# Mutating a minibinder against a LuxR-family regulator

The surface covered by the starting binder combines a nonpolar patch of phenylalanine, leucine and proline side chains with a charged arginine and glutamate nearby. It belongs to the target, a two-component transcriptional regulator of the LuxR family from Sphingomonadaceae. The binder has 93 residues and meets this surface with two helices. Every structure and binding outcome described here is computed rather than measured.

Target sequence: MSAAPLAFRQTPALAIVVDDHPMCRQATAMALGVAAPQLTVVEAASLAEASEHAADATLMTLDLALPDNKSVLGVPALLERFPHLRMLVISGALNPDIEQQVAATGAHGYLSKATPISVMVDAIRAVIAGEAWFSFPLADATMPADSDFARLSSLTGAQSRVLNAMESGRLNKQIAFDLGLSEITVKAHVKAILKKLAVPNRTQAILMLQRAQS

Starting binder sequence: SPERAYMKERLKFFQKTLPGIRKLLARNRKLLAKLEAEEEADAASDDESEDMKDRKAKLSIKLRFVRQFVKVYARAAAVLERLIARYEAALAQ

Predicted starting complex, target first:
Amino acid sequence: MSAAPLAFRQTPALAIVVDDHPMCRQATAMALGVAAPQLTVVEAASLAEASEHAADATLMTLDLALPDNKSVLGVPALLERFPHLRMLVISGALNPDIEQQVAATGAHGYLSKATPISVMVDAIRAVIAGEAWFSFPLADATMPADSDFARLSSLTGAQSRVLNAMESGRLNKQIAFDLGLSEITVKAHVKAILKKLAVPNRTQAILMLQRAQS
Amino acid sequence: SPERAYMKERLKFFQKTLPGIRKLLARNRKLLAKLEAEEEADAASDDESEDMKDRKAKLSIKLRFVRQFVKVYARAAAVLERLIARYEAALAQ
């Protein structure tokens, strides 16, 4: 029975445009209307507002011109919560360093605002179909960023041993035993590692290290 | 046409990016040679102290990243060179 096309397709019904600039929203909305006419466009001014709709969304477009400039930092948590969600990031101009950071968040594509509508349509179609859309191979989601290397290089040898043990799946008690440290000392190292890597949790610290493995 | 204008924008981007990628590749190749020499020297040492273990752990993380940077930047440079040639040829029409 195909009497309920939206429900039968099991398709999340939304495409979320995260942007506080009306002109940019218009261009993105036009491209969405051509690329994915089955999706209803919902606008959001922040990543927090956008997350309220994410369970019902196939695609989210995120403009990096947001006022707080922290919207990209929330992307990994959103994608962990909503693994079906595809993320396409849009910025004012292509920048390889920014593109690498975007890819490192797990976003599925990166465009400039100068992108012609016909190319934006192609990008939206590709990302919805499960393909990545980046300017060149350097922007692979598994590629390490220069800032990640600098942060990891700032760890002490002891912190590096703790991080390696964390990657092996060891609990703090096991790490303490293996390294001849107290559990209190290991917890202190973990806290310092998270601070130096500028990541919110143990999982993100391990993921940063693992990006070097391709 | 919009497509031709897009191709010109992309060509300029590739041409502007390639020298930086080549510079990063050269820098990382030099760093890799230094780190691999350190790894070889550490492996030849009988030192099993906590300081040596700390040193090896830190070096291991650096080597993982620098090897990947060399691999990725070499691939990126090769791809950019091919794209520049293709776009130049297409725009010469």

Each mutant is made from, and compared with, the current lead, which at first is the starting binder. All mutations are in the binder.

## Lys62Val

Lys62, on helix 2, rests against the target's Phe149. Is predicted binding preserved, improved, or reduced following Lys62Val?

Result: Preserved. Valine still touches Phe149, which suggests that this contact needs hydrocarbon more than it needs lysine's charge. The mutation is not carried forward.

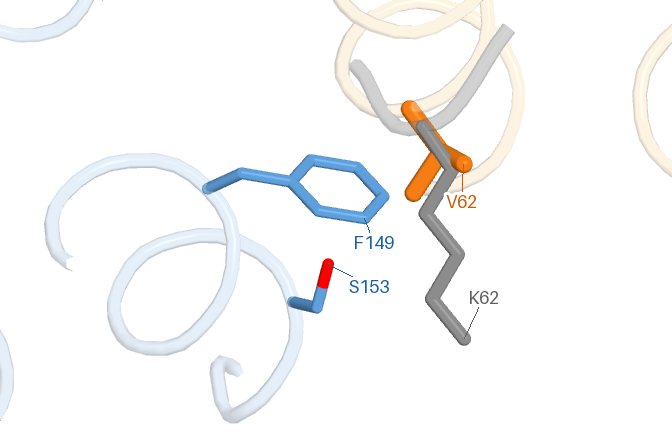
Lys62Val beside target Phe149 and Ser153, with the old side chain gray, the new one orange and target residues blue. These views use one predicted model apiece and draw its polar contacts as dashes; only those that persist from model to model count as bonds in the text.

## Arg64His

Arg64, on helix 2, forms a salt bridge with target Glu167, hydrogen-bonds to the Leu209 backbone and lies against Leu209 and Gln213. Is predicted binding preserved in the Arg64His mutant?

Result: No, it is greatly reduced, and the binder cannot be placed reliably. Histidine is shorter and mostly uncharged, so it probably cannot reproduce arginine's polar contacts. Arg64 stays.

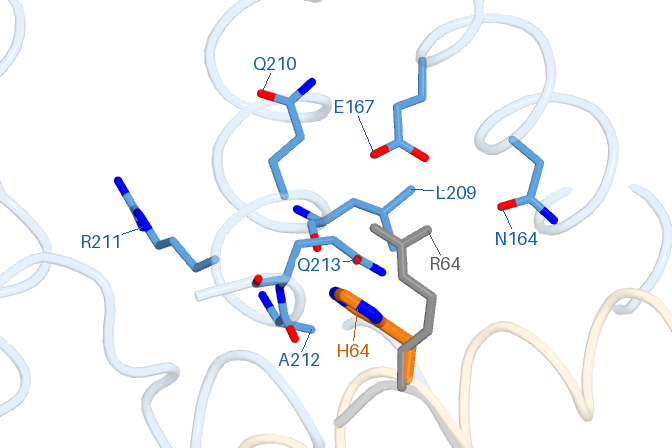
Arg64His laid onto the earlier pose, near target Glu167, Leu209 and Gln213.

## Phe69Arg

Phe69, on helix 2, sits against the target's Pro144 and Phe149. Good or bad for predicted binding: Phe69Arg?

Result: Bad. The modelled arrangement becomes uncertain, plausibly because a charged group is a poor substitute for an aromatic ring among nonpolar neighbours. The current lead keeps Phe69.

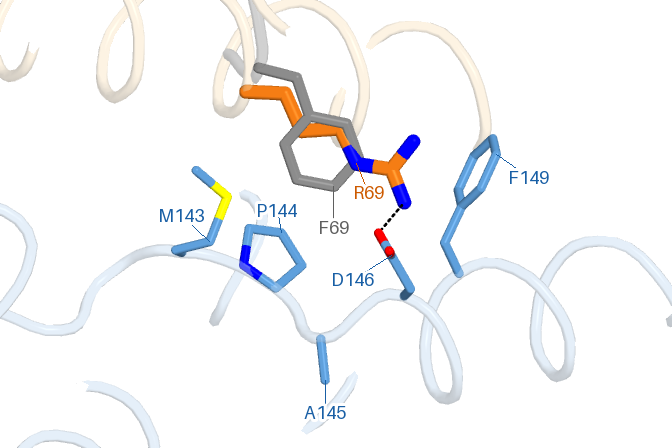
Phe69Arg with target Met143, Pro144, Asp146 and Phe149.

## Lys62Leu

The binder's Lys62 has target Phe149 as its contact. Claim: the Lys62Leu mutant is predicted to bind better than the current lead. Agree or disagree?

Result: Agree, it is predicted to bind better. Leucine touches both Phe149 and Ser153 of the target, and elsewhere binder Glu9 gains a hydrogen bond to target Ser112. Reaching one carbon farther than valine, leucine seems to fill this space more completely. This mutant becomes the current lead.

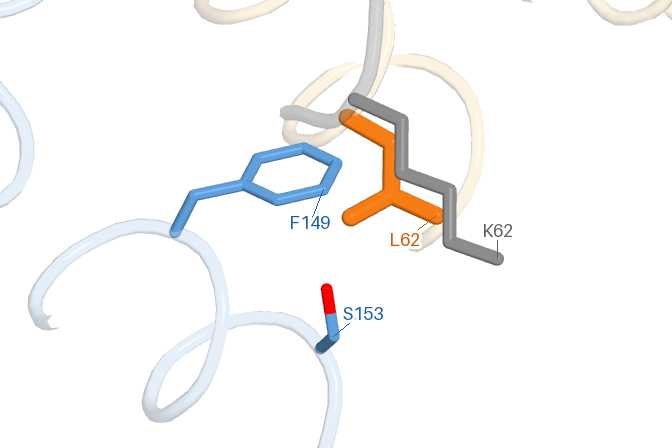
Lys62Leu next to target Phe149 and Ser153.

## Leu62Tyr

Leu62 now lies against target Phe149 and Ser153. Is predicted binding preserved, improved, or reduced following Leu62Tyr?

Result: Greatly reduced, with no dependable model of the complex. Since lysine, valine and leucine all fit here, tyrosine's rigid ring is probably too large. Leu62 stays.

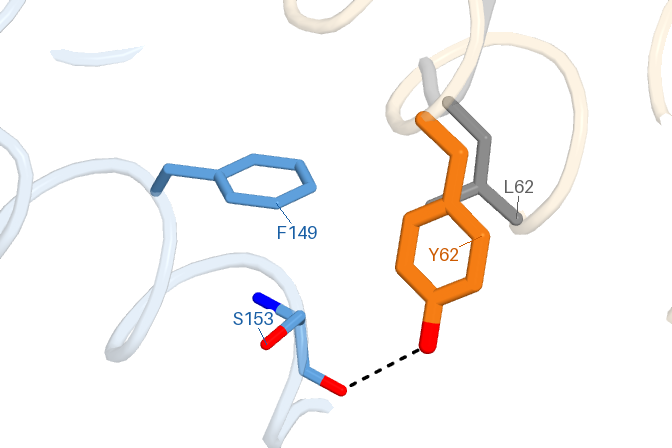
Leu62Tyr next to target Phe149 and Ser153.

## Leu31Tyr and Phe65Ile

Leu31, on helix 1, touches target Phe149. Phe65, on helix 2, nestles among target Pro144, Phe149, Leu152, Leu209 and Ala212. Is predicted binding preserved with Leu31Tyr and Phe65Ile together?

Result: No, it falls sharply, and the binder's position is unresolved. Tyrosine may crowd Phe149, or isoleucine may leave a gap where the ring was, but the pair cannot separate these effects. Neither is kept.

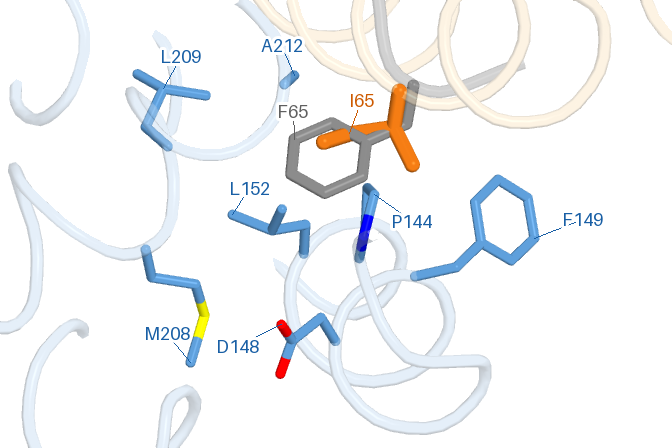
Phe65Ile among target Pro144, Phe149, Leu152, Leu209 and Ala212.

## Lys53Gln

Lys53, on helix 2, runs alongside the target's Arg161, another positive residue. Good or bad for predicted binding: Lys53Gln?

Result: Very bad. Glutamine keeps the Arg161 contact and adds a hydrogen bond to it. The backbone of binder Ala57 also gains a bond to target Asn164, while binder Glu9 loses its bond to target Ser112. These contacts do not explain so large a drop. Lys53 stays.

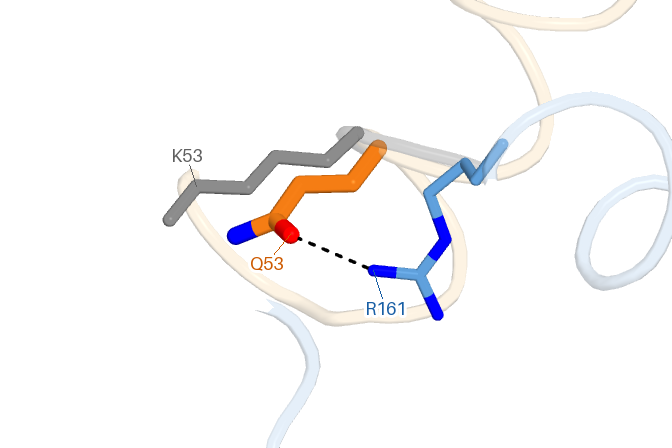
Lys53Gln beside target Arg161, with the old binder laid onto the new pose.

## Asp54Phe

Asp54, on helix 2, makes a salt bridge with target Arg161 and sits close against Gly157 and Ala158. Claim: the Asp54Phe mutant is predicted to bind better than the current lead. Agree or disagree?

Result: Disagree; it is predicted to bind far worse, and no trustworthy placement emerges. Phenylalanine cannot form the salt bridge, but the greater problem may be fitting a bulky ring so near the target's helix. The mutation is dropped.

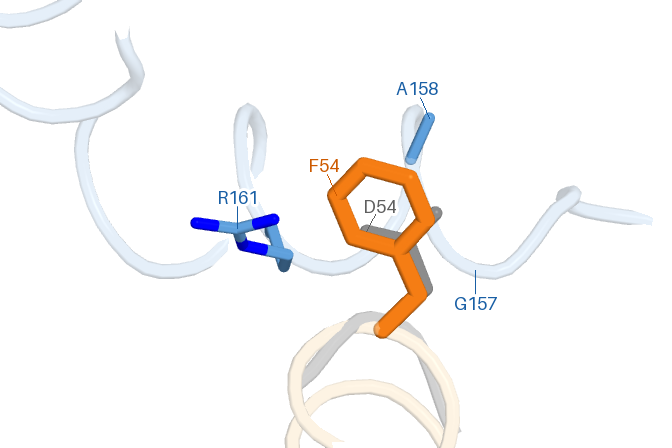
Asp54Phe laid onto the earlier pose, with target Gly157, Ala158 and Arg161.

## Glu3Lys

Glu3, near the start of helix 1, makes no consistent contact with the target. Is predicted binding preserved, improved, or reduced following Glu3Lys?

Result: Reduced. Lysine finds no lasting partner either, yet the binder shifts: its Glu9 loses the bond to target Ser112, and its Phe13 leaves target Leu94 and Asn95. The charge reversal may act indirectly, as no local contact accounts for the effect. Glu3 stays.

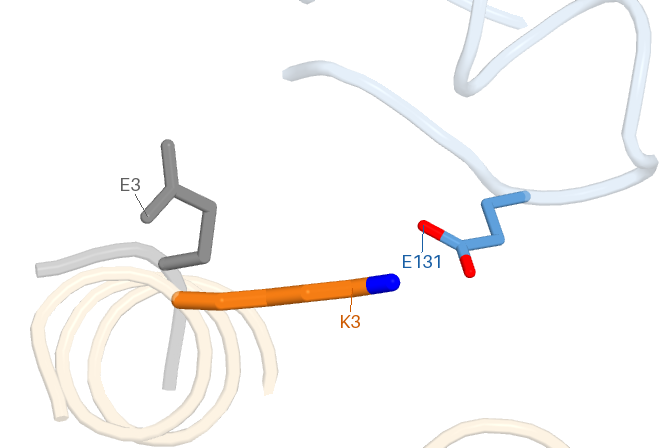
Glu3Lys and target Glu131, with the old binder laid onto the new pose.

## Lys53Ala and Ile61Val

On helix 2, Lys53 touches target Arg161, while Ile61 fits among target Leu152, Ser160, Asn164 and Leu209. Is predicted binding preserved with Lys53Ala and Ile61Val together?

Result: No, it is greatly reduced, and the complex cannot be modelled with confidence. Both mutations shorten a contacting side chain, so lost packing at either position could be responsible. Both are discarded.

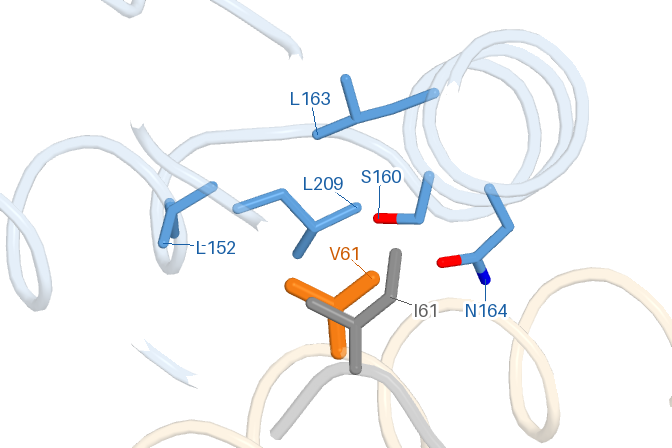
Ile61Val among target Leu152, Ser160, Asn164 and Leu209.

## Pro2Met and Gln68Ile

Pro2, on helix 1, only grazes target Pro116, and Gln68, on helix 2, leans on target Pro144. Good or bad for predicted binding: Pro2Met with Gln68Ile?

Result: Bad. Methionine still just brushes Pro116, while isoleucine keeps Pro144 and adds target Ala212. Binder Glu3 and Val79 also gain contacts, with target Ser118 and Pro137 respectively. These gains leave the decline unexplained, and neither mutation is kept.

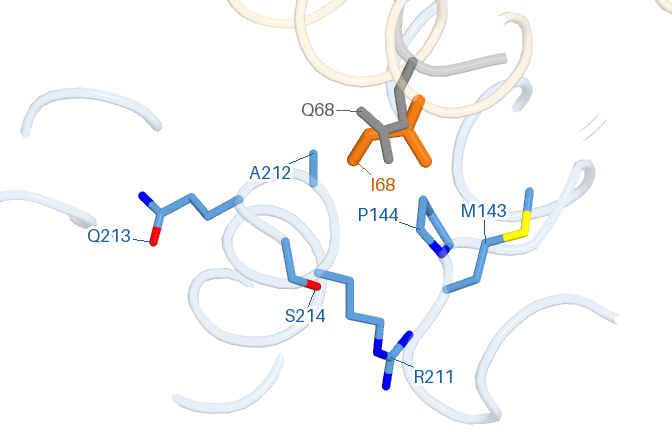
Gln68Ile near target Met143, Pro144 and Ala212.

## Ile61Asn

The binder's Ile61 contacts two target leucines, Leu152 and Leu209, along with Ser160 and Asn164. Claim: the Ile61Asn mutant is predicted to bind better than the current lead. Agree or disagree?

Result: Disagree; predicted binding is far worse, and where the binder sits is unclear. Burying an amide between leucines probably costs its hydrogen bonds to water while giving up isoleucine's nonpolar packing. Ile61 stays.

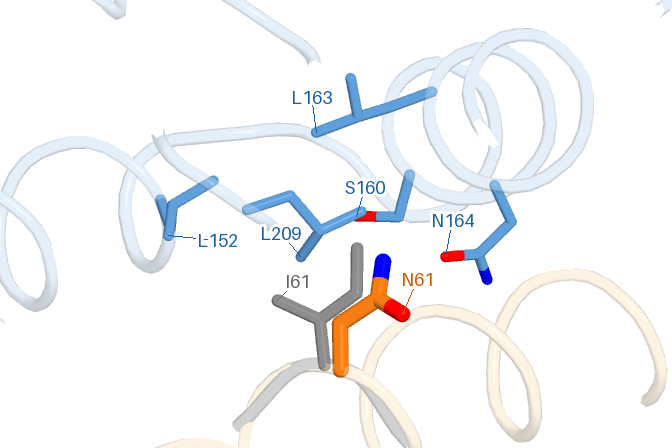
Ile61Asn laid onto the earlier pose, among target Leu152, Ser160, Asn164 and Leu209.

## Phe65Met

The ring of binder Phe65 is surrounded by target Pro144, Phe149, Leu152, Leu209 and Ala212. Is predicted binding preserved, improved, or reduced following Phe65Met?

Result: Greatly reduced, with no convincing bound arrangement. Methionine is nonpolar too, so the site appears to need the breadth and rigidity of a ring as well. The current lead retains Phe65.

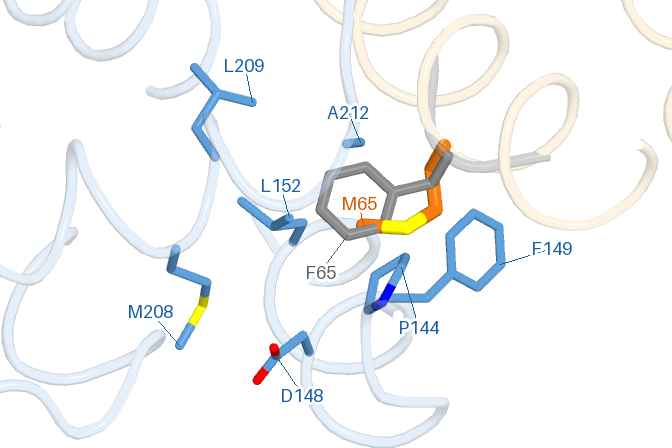
Phe65Met laid onto the earlier pose, among target Phe149, Leu152, Leu209 and Ala212.

## Glu9Ser and Arg75Val

Glu9, on helix 1, touches target Leu94 and hydrogen-bonds to its backbone and to Ser112. Arg75, on helix 2, has no regular target partner. Is predicted binding preserved with Glu9Ser and Arg75Val together?

Result: Preserved and improved. The binder changes position, with Val75 against target Leu73 and Pro76, and Ser9 just reaching target Gly130. Binder Tyr6 moves from target Thr115 and Pro116 to Arg86, and binder Arg10 hydrogen-bonds to target His108. Valine's nonpolar contacts may favour the new placement, and removing glutamate may release the old one, but neither is tested alone. Both enter the current lead.

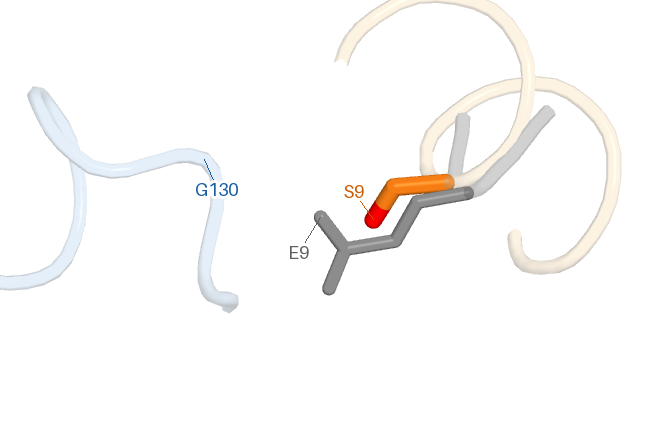
Glu9Ser near target Gly130, with the old binder laid onto the new pose.

## Ile21Thr

Ile21, on helix 1, rests on the target's Ala104. Good or bad for predicted binding: Ile21Thr?

Result: Very good. Threonine keeps that contact and adds a hydrogen bond to the Ala104 backbone. It is branched like isoleucine but carries a hydroxyl, which likely suits a spot with an accessible backbone group. Other changes may contribute: binder Glu3 and Tyr6 reach target Ala7, and binder Ser9 hydrogen-bonds to target Arg86, although some packing is lost elsewhere. This mutant becomes the current lead.

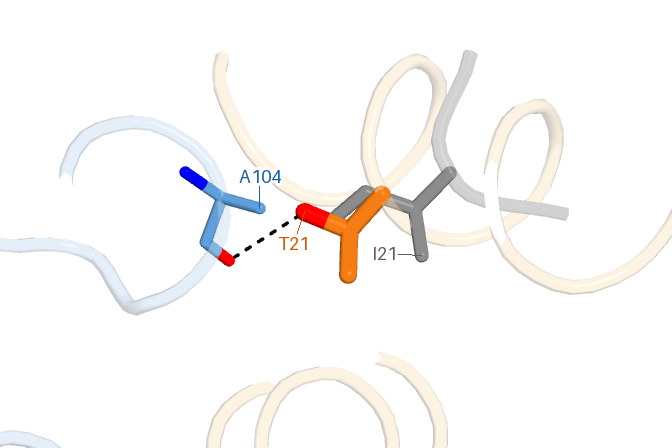
Ile21Thr beside target Ala104.

## Phe13Tyr

Phe13, on helix 1, now lies among target Gly106, Ala107, His108, Ala132 and Leu138. Claim: the Phe13Tyr mutant is predicted to bind better than the current lead. Agree or disagree?

Result: Disagree; the predictions are about equal. Tyrosine keeps the same neighbours and hydrogen-bonds to the Ala107 backbone, a bond that may only repay the cost of taking its hydroxyl out of water. Phe13 stays.

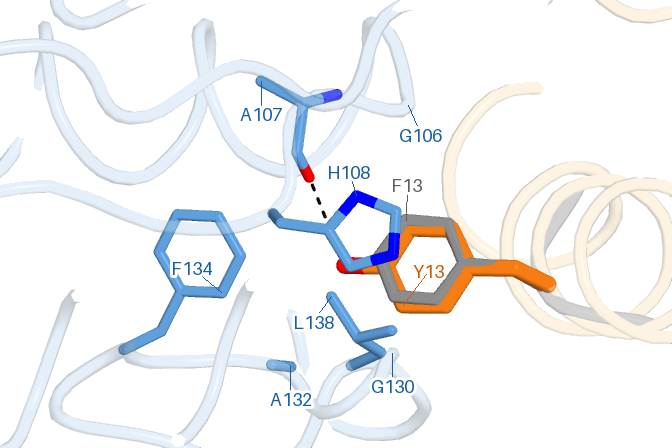
Phe13Tyr among target Gly106, Ala107, His108, Ala132 and Leu138.

## Arg10Phe

Arg10, on helix 1, hydrogen-bonds to the target backbone at Pro83 and Leu85, and touches target His84 and the like-charged Arg86. Is predicted binding preserved, improved, or reduced following Arg10Phe?

Result: Preserved. The ring lies against target His84, Leu85 and Arg86, while binder Glu3 and Tyr6 lose some contacts. Ring packing and relief from charge repulsion may offset the missing hydrogen bonds. The mutation is not adopted.

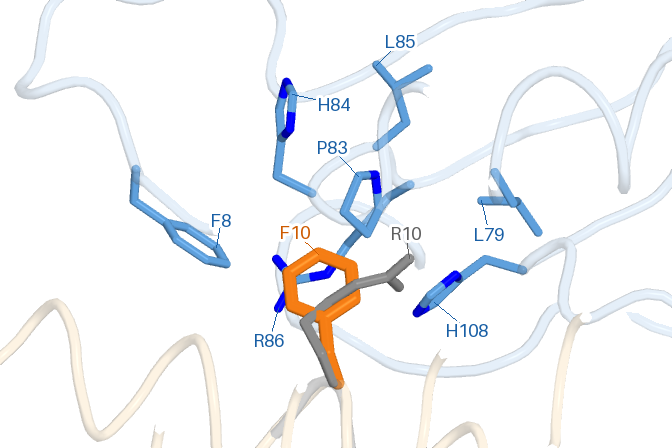
Arg10Phe with target Pro83, His84, Leu85 and Arg86.

## Lys53Glu and Asp54Gly

Binder Lys53 and Asp54 both touch target Arg161, with Asp54 forming a salt bridge to it and also contacting Gly157 and Ala158. Is predicted binding preserved with Lys53Glu and Asp54Gly together?

Result: Yes, essentially preserved. Glu53 lies against Arg161, and Gly54 only skims the target. The Asp54 salt bridge thus seems dispensable here, perhaps because Glu53 keeps a negative charge nearby. The current lead is unchanged.

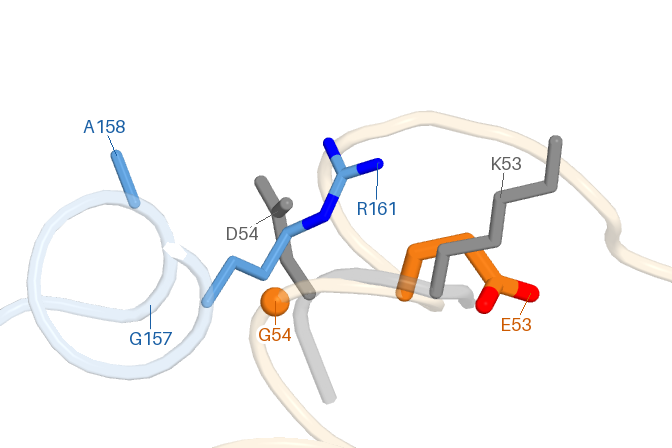
Lys53Glu and Asp54Gly with target Gly157, Ala158 and Arg161.

## The resulting design

The best design overall carries Glu9Ser, Ile21Thr, Lys62Leu and Arg75Val. It is predicted to bind far better than the starting binder, and its interface is modelled with confidence.

Final sequence: SPERAYMKSRLKFFQKTLPGTRKLLARNRKLLAKLEAEEEADAASDDESEDMKDRKAKLSILLRFVRQFVKVYAVAAAVLERLIARYEAALAQ

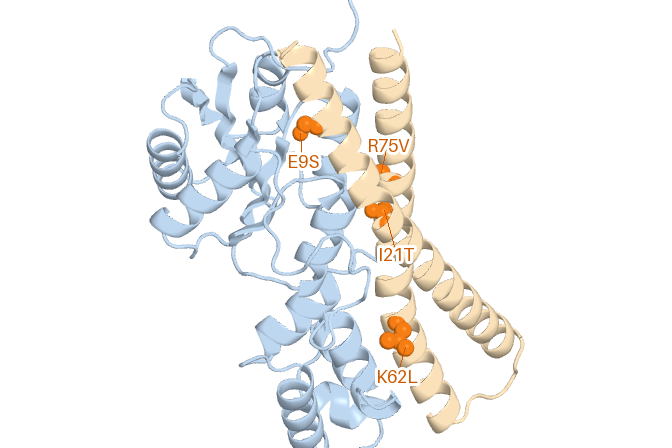
The whole final complex, with the target pale blue, the binder pale orange and the side chains that differ from the start as orange spheres.

## What does this target want from a binder?

The predictions favour a closely fitted nonpolar core on helix 2, facing target Phe149, Leu152 and Leu209. That means isoleucine at binder position 61, leucine at 62 and phenylalanine at 65 and 69, with Arg64 reaching target Glu167. Near target Arg161, they accept Lys53 with Asp54, or Glu53 with Gly54.

On helix 1, they favour a small hydroxyl-bearing side chain, threonine, at position 21 against target Ala104. Position 13 takes phenylalanine or tyrosine, and position 10 arginine or phenylalanine. Ser9 is favoured as a pair with helix 2's Val75, which covers target Leu73 and Pro76.

The predictions argue against bulky rings at binder positions 54 and 62, a polar amide at 61, histidine at 64, a flexible chain at 65 and a positive charge at 69. For less clear reasons, they also disfavour glutamine at 53 and lysine at 3. Throughout, an added contact or hydrogen bond is no guarantee of better predicted binding.